Antibody Fv variants against an archaeal DUF3860 domain-containing protein

Target sequence: MGRRWNEERRRNHQQAEWIVAWLRDNGPASIRQIVTALNGAGREVKAHIIQRALLKSPFVAKAGETNLDGEIHSLWVFSAD

Starting Fv, with the heavy chain (HC) and light chain (LC) each numbered sequentially: VH: QVQLVQSGAEVKKPGASVKVSCKASGYTFTDYDINWMRQAPGQGLEWMGWIYPRNGNTKYADKFQGRVTFTLDTSISTAYMELSRLRSDDTAVYYCARLINDEGNTFYWGQGTLVTVSS VL: DVVMTQSPLSLPVTLGQPASISCRSSQSVTDSDGNTYLHWYLQKPGQSPQLLIYKGSNRASGVPDRFSGSGSGTDFTLKISRVEAEDVGVYYCMQSWNLTATFGQGTKLEIK

Predicted complex (target, then binder):
Amino acid sequence: MGRRWNEERRRNHQQAEWIVAWLRDNGPASIRQIVTALNGAGREVKAHIIQRALLKSPFVAKAGETNLDGEIHSLWVFSAD
Amino acid sequence: QVQLVQSGAEVKKPGASVKVSCKASGYTFTDYDINWMRQAPGQGLEWMGWIYPRNGNTKYADKFQGRVTFTLDTSISTAYMELSRLRSDDTAVYYCARLINDEGNTFYWGQGTLVTVSS
Amino acid sequence: DVVMTQSPLSLPVTLGQPASISCRSSQSVTDSDGNTYLHWYLQKPGQSPQLLIYKGSNRASGVPDRFSGSGSGTDFTLKISRVEAEDVGVYYCMQSWNLTATFGQGTKLEIK
Repeated sequence: MGRRWNEERRRNHQQAEWIVAWLRDNGPASIRQIVTALNGAGREVKAHIIQRALLKSPFVAKAGETNLDGEIHSLWVFSAD
Repeated sequence: QVQLVQSGAEVKKPGASVKVSCKASGYTFTDYDINWMRQAPGQGLEWMGWIYPRNGNTKYADKFQGRVTFTLDTSISTAYMELSRLRSDDTAVYYCARLINDEGNTFYWGQGTLVTVSS
Repeated sequence: DVVMTQSPLSLPVTLGQPASISCRSSQSVTDSDGNTYLHWYLQKPGQSPQLLIYKGSNRASGVPDRFSGSGSGTDFTLKISRVEAEDVGVYYCMQSWNLTATFGQGTKLEIK
């Protein structure tokens, strides 16, 4: 049975939808800003999971990068086209 | 079909303010930044900043910080740009635009609004 | 702010001949994934700017293939393989790095 695999796929899909909806509501944001907002709302999600979700979503676009404390952080926007 | 339709030409005296409107149609107004640019006669294009309609967040270009204000009326899908303490060198055509860094079909400009500042 | 510098500022061209316009940015507008935030516009007399090339080299919908964009990092080129009468106007490069925008000074293309 593929129940656990289907549950993980469903959870990943809902997580991606949540991150996209957050970008839609809050406007352009870096990965660091998204992580901070999610942690502040009790949704502990690691940066690489957020980045993976953004890379897979057709509803977001990369808009550039910032350098924070020697680390490069991509900037993302909601894009409905 | 995406359209951005701007208000008509304005003539102002130095020291006054001007408010230009930009009515959007053909897309979900709250999903995209509205950018403002201007172009003085015979000169190049100058970016003034953007507003994100869903939450009202703004970014102003440094040159215009403190003189320009972007506002919205989301009930009529309209953005506004107000420029205060006008000077003669503010005479320009003012444009609103969607300048998203997405696929090429997301770049749309209004028709422009001439603002003339003369004593 | 990212400063964009175009050359030449005036470009007289004989019909049917090629044209080339250069644009340089004061810092890289190509990100670590290779995305280029550099675009080209044509403003025909009396009109709003219209998009020609986006993200360095992609032609916008309806733009003829005689227009091509190339370059990365800080150095970019727009080429027109054979100039036609409808190509007259002012060409602008624009950067969109981190959702800001700056334009080059413009290149006025004229038929000699």

Nothing here rests on measurement; all structures and outcomes are computed predictions.

1. The first candidate carries LC Y37M in CDR-L1. The tyrosine lies against target Lys62, Ala63 and Gly64 and hydrogen-bonds to the Gly64 backbone. The Y37M variant shows much poorer predicted binding. It cannot be placed reliably on the target, so the reason is an inference: methionine has neither the flat ring to cover this strand nor the hydroxyl to bond to it.

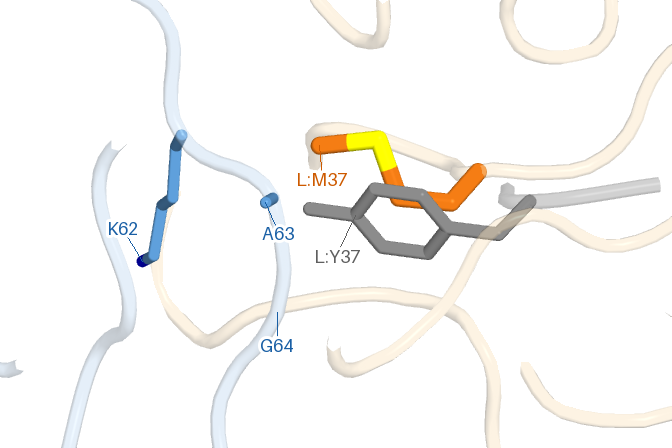
LC Y37M beside target Lys62, Ala63 and Gly64, with the old side chain gray, the new one orange and target residues blue. Dashes in these pictures mark polar contacts in a single prediction; the text counts only contacts that most of the models share.

2. LC N98D changes a CDR-L3 asparagine that touches target Gly64 and Leu75, hydrogen-bonds to the Glu65 backbone and pairs backbone to backbone with Ala63. For the N98D variant, the predicted binding affinity declines sharply. No dependable bound structure emerges. Aspartate is close to asparagine in shape, so the likely problem is its negative charge near target Glu65, together with the loss of a hydrogen-bond donor.

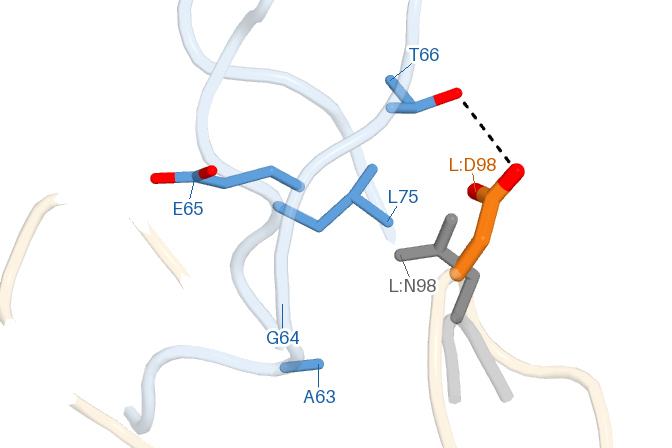
LC N98D with target Ala63, Gly64, Glu65 and Leu75.

3. HC Y52W enlarges a CDR-H2 residue that hydrogen-bonds to the backbone of target Arg24 and rests on Gly27. Against the target, the Y52W variant is predicted to perform on par with the running best, and tyrosine stays. Tryptophan keeps both interactions and adds packing against target Arg24, Val77 and Phe78. Either ring seems to suit the site, with no evident return on the wider contact.

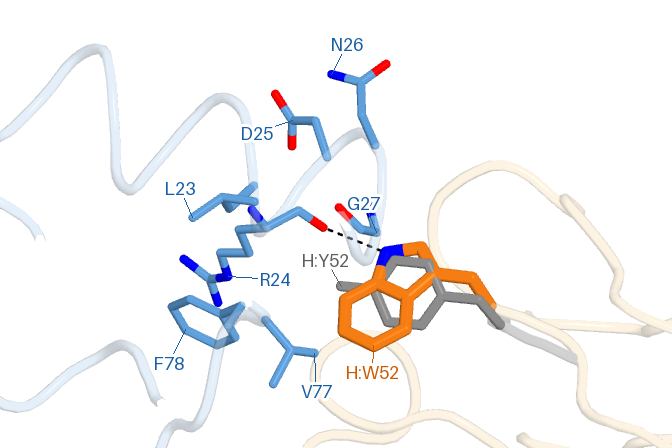
HC Y52W with target Arg24, Gly27, Val77 and Phe78.

4. HC D31Y replaces a CDR-H1 aspartate that forms a salt bridge with target Arg24 and touches Phe78. The D31Y variant shows essentially unchanged predicted binding and is not kept. Tyrosine lies against target Arg24, Phe78 and Ala80, while the salt bridge disappears, as does the hydrogen bond from HC Arg54 to the Arg24 backbone. Packing by the ring may offset these polar losses.

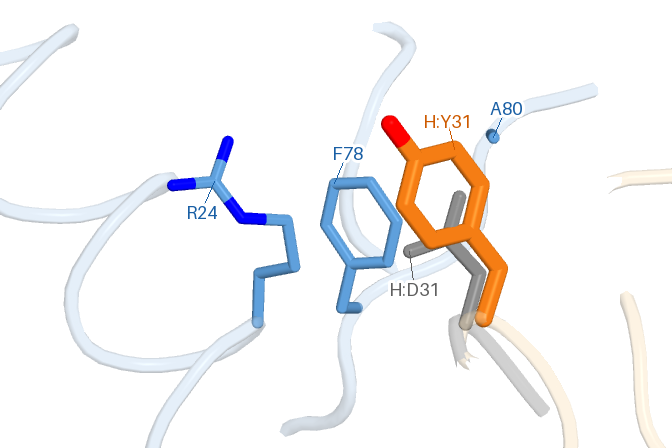
HC D31Y with target Arg24, Phe78 and Ala80.

5. HC Y32R alters the neighboring tyrosine, which sits on target Ala80 and hydrogen-bonds to its backbone and to Asp81. For the Y32R variant, the computed binding affinity holds steady, and tyrosine is retained. Arginine touches target Ser79 and forms a salt bridge with Asp81, while HC Asn101 gains contact with target Val77 and Ser79. This looks like an even trade between two ways of holding the target's C-terminal end.

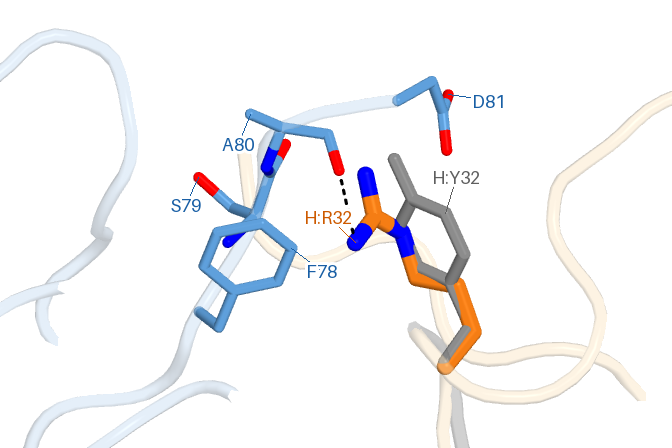
HC Y32R with target Phe78, Ser79, Ala80 and Asp81.

6. LC D31K reverses a charge in CDR-L1. The aspartate contacts target Lys62 and Glu65, forming a salt bridge with the former while sitting near the like charge of the latter. Against the target, the D31K variant is predicted to perform far worse than the running best. Its placement is too uncertain to give contacts. Repulsion from target Lys62 plausibly outweighs any attraction to Glu65.

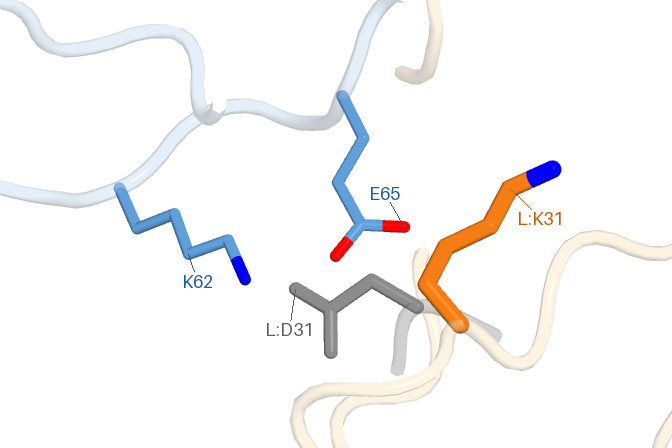
LC D31K, overlaid on the earlier design's pose, with target Lys62 and Glu65.

7. LC D33R reverses the charge of another CDR-L1 aspartate, also salt-bridged to target Lys62. The D33R variant shows about the same predicted binding and is not carried forward. Arginine reaches target Leu55 instead, and LC Tyr37 loses its hydrogen bond to the target Gly64 backbone. The salt bridge here appears more dispensable than that of LC Asp31, perhaps because a long side chain can settle away from the lysine.

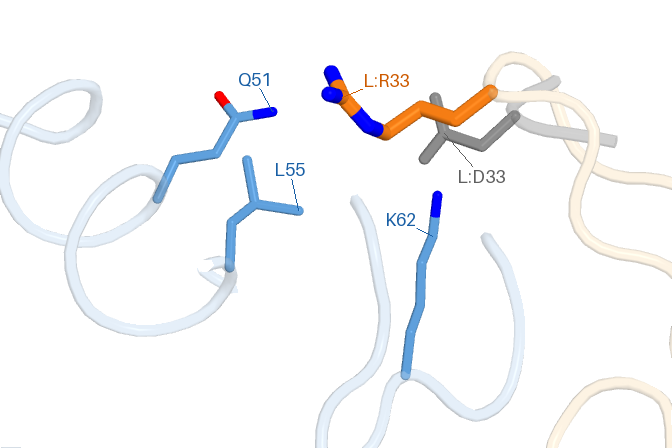
LC D33R with target Gln51, Leu55 and Lys62.

8. LC N98M returns to the asparagine that lies on target Gly64 and Leu75 and bonds to the backbones of Ala63 and Glu65. For the N98M variant, the predicted binding affinity improves, making it the running best. Methionine preserves the backbone pairing and existing packing, and exchanges the Glu65 hydrogen bond for packing against that residue. A side-chain donor thus seems unnecessary, which points to charge as the main fault of N98D.

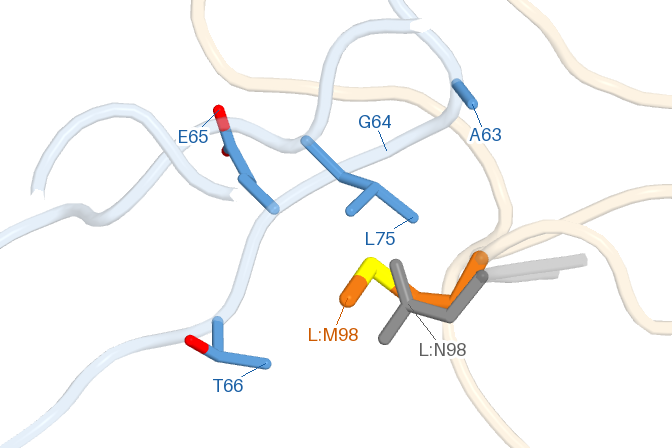
LC N98M with target Ala63, Gly64, Glu65 and Leu75.

9. With LC Met98 in place, HC D31Q puts a neutral amide where aspartate pairs with target Arg24 and touches Phe78. Against the target, the D31Q variant is predicted to perform far worse than the running best. No trustworthy pose is available. Glutamine may give up the salt bridge without the compensating ring that tyrosine offers, although the two substitutions are made on different backgrounds.

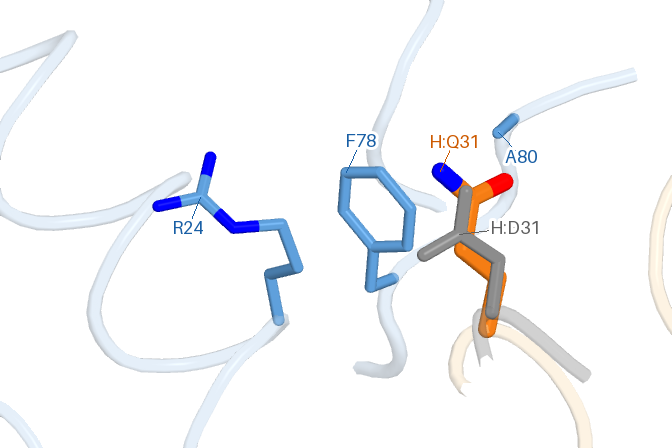
HC D31Q with target Arg24, Phe78 and Ala80.

10. HC R54G removes a CDR-H2 side chain. The arginine lies along target Arg24 and Asp25 and hydrogen-bonds to the Arg24 backbone, despite the nearby like charge. The R54G variant shows much poorer predicted binding. Glycine only grazes target Asp25, the Fv shifts, and HC Tyr32 no longer rests on target Ala80. The long side chain probably helps hold the heavy chain in position, and glycine may also loosen the loop.

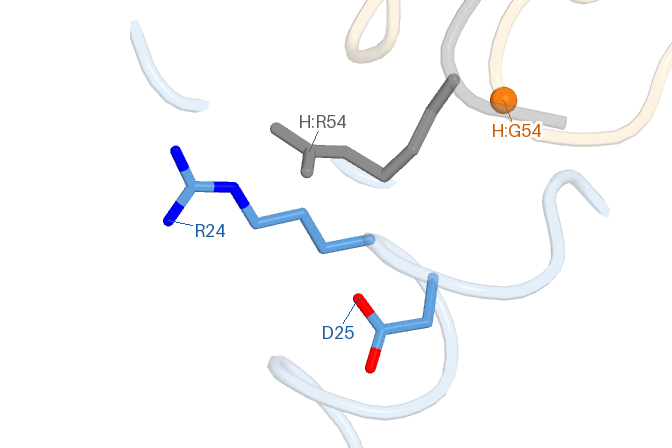
HC R54G with target Arg24 and Asp25.

11. HC N57L changes a CDR-H2 asparagine that has only marginal contact with target Asn26. For the N57L variant, the computed binding affinity improves, and the substitution joins LC N98M in the running best. Leucine merely brushes target Asn26, Gly27 and Pro28, so the contacts do not explain the gain.

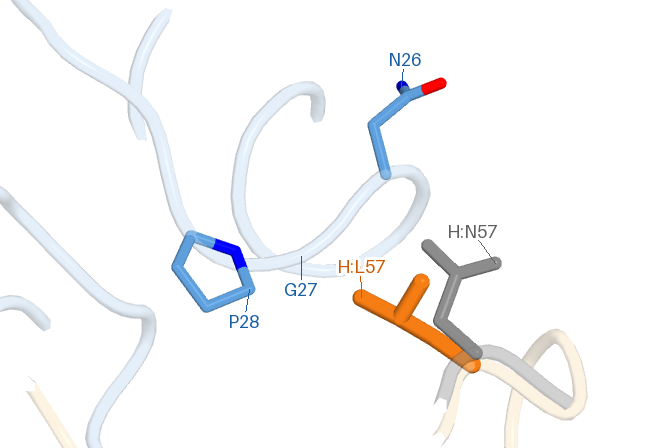
HC N57L with target Asn26, Gly27 and Pro28.

12. HC D33Y replaces a CDR-H1 aspartate with no consistent target contact. Against the target, the D33Y variant is predicted to perform better than the running best and takes its place. Tyrosine packs against target Pro28 and Val77. HC Asn101 gains hydrogen bonds to the target Phe78 backbone and to Ser79, and LC Met98 reaches target Thr66, while HC Asp102 leaves target Ala61. The ring likely helps by covering a nonpolar patch that suits a carboxylate poorly, and it may also settle CDR-H3.

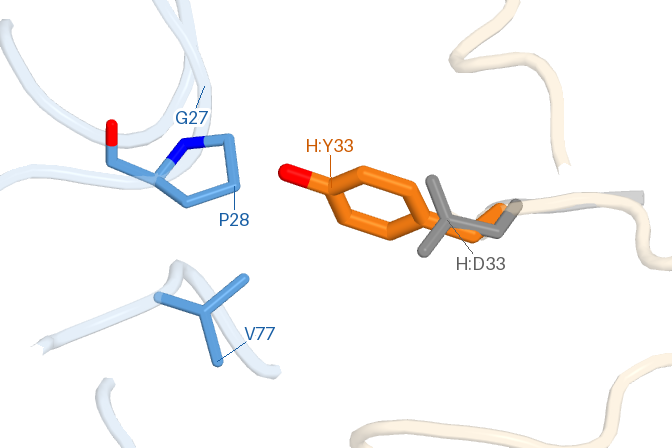
HC D33Y with target Gly27, Pro28 and Val77.

13. HC N101V alters the CDR-H3 asparagine that now touches target Val77 and bonds to Phe78 and Ser79. The N101V variant shows essentially unchanged predicted binding, so asparagine stays. Valine keeps only the Val77 contact. HC Asp102 picks up a hydrogen bond to target Ser79, and LC Leu99 loses contact with target Leu75. The bonds made at this position may be worth little, or the neighbor's new bond may compensate.

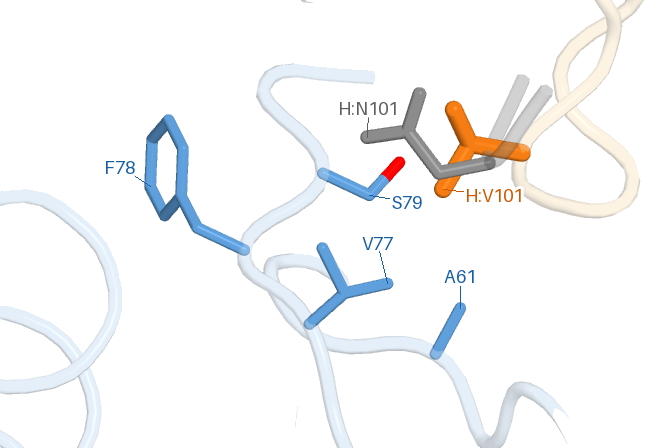
HC N101V with target Ala61, Val77, Phe78 and Ser79.

14. HC W50I shrinks a CDR-H2 residue that rests on target Pro28. For the W50I variant, the predicted binding affinity declines. Isoleucine makes no lasting target contact, HC Asn101 loses its bonds to target Phe78 and Ser79, and LC Met98 leaves target Thr66. Being nonpolar is apparently not enough, and the broad ring may be needed to reach the proline and support nearby loops.

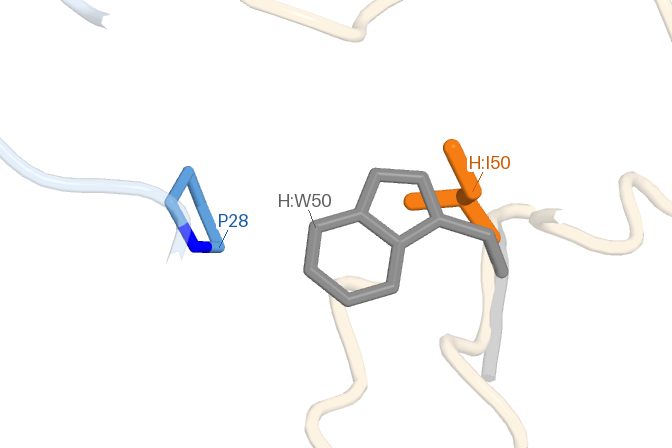
HC W50I with target Pro28.

15. HC R54E reverses the charge of the arginine that lies against target Arg24 and Asp25 and, in the running best, forms a salt bridge with Asp25. Against the target, the R54E variant is predicted to perform worse than the running best. Glutamate pairs with target Arg24 but sits against the like-charged Asp25, and HC Asn101 loses its bonds to target Phe78 and Ser79. Either charge meets both a partner and a repulsion here, so arginine's advantage may lie in its reach and its packing along both residues.

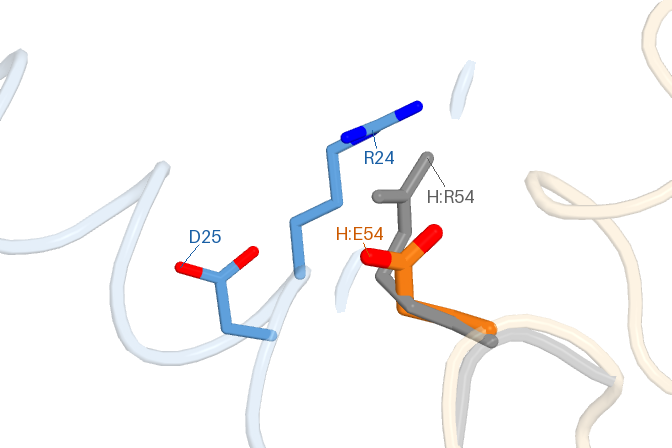
HC R54E with target Arg24 and Asp25.

The best design overall is candidate 12, which combines LC N98M, HC N57L and HC D33Y. It is predicted to bind far better than the starting Fv, and its interface is modelled with confidence.

Final sequence: VH: QVQLVQSGAEVKKPGASVKVSCKASGYTFTDYYINWMRQAPGQGLEWMGWIYPRNGLTKYADKFQGRVTFTLDTSISTAYMELSRLRSDDTAVYYCARLINDEGNTFYWGQGTLVTVSS VL: DVVMTQSPLSLPVTLGQPASISCRSSQSVTDSDGNTYLHWYLQKPGQSPQLLIYKGSNRASGVPDRFSGSGSGTDFTLKISRVEAEDVGVYYCMQSWMLTATFGQGTKLEIK

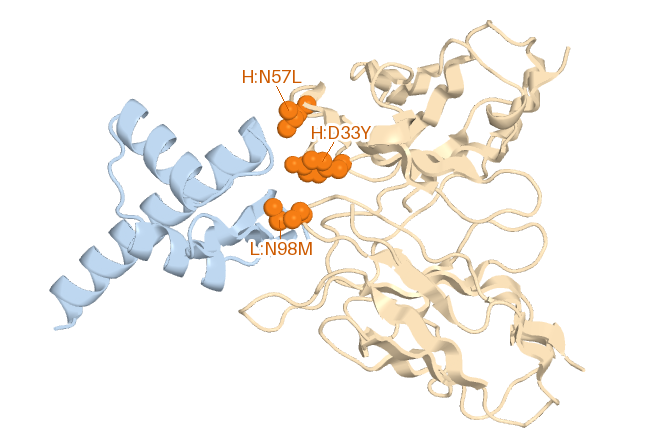
The final complex, with the target pale blue, the Fv pale orange and the side chains that differ from the start as orange spheres.

Along the target strand from Lys62 to Thr66, the predictions favor tyrosine at LC 37 for packing and backbone bonding, an acidic residue at LC 31 facing Lys62, and an uncharged residue at LC 98, with methionine ahead of asparagine. Over target Pro28 and Val77, they favor broad aromatic cover from HC Tyr33 and HC Trp50, beside the unvaried LC Leu99. Leucine is preferred to asparagine at HC 57, for unclear reasons. Near target Arg24 and Asp25, they favor arginine at HC 54, with either aspartate for a salt bridge or tyrosine for packing at HC 31.

The substitutions tried at HC 32, HC 52, HC 101 and LC 33 leave predicted binding about the same, so extra packing or a new salt bridge is no assurance of a gain. The predictions argue against a positive charge at LC 31, a negative charge at LC 98, glutamine at HC 31, glycine or glutamate at HC 54, and exchanging the ring at LC 37 or HC 50 for an aliphatic side chain.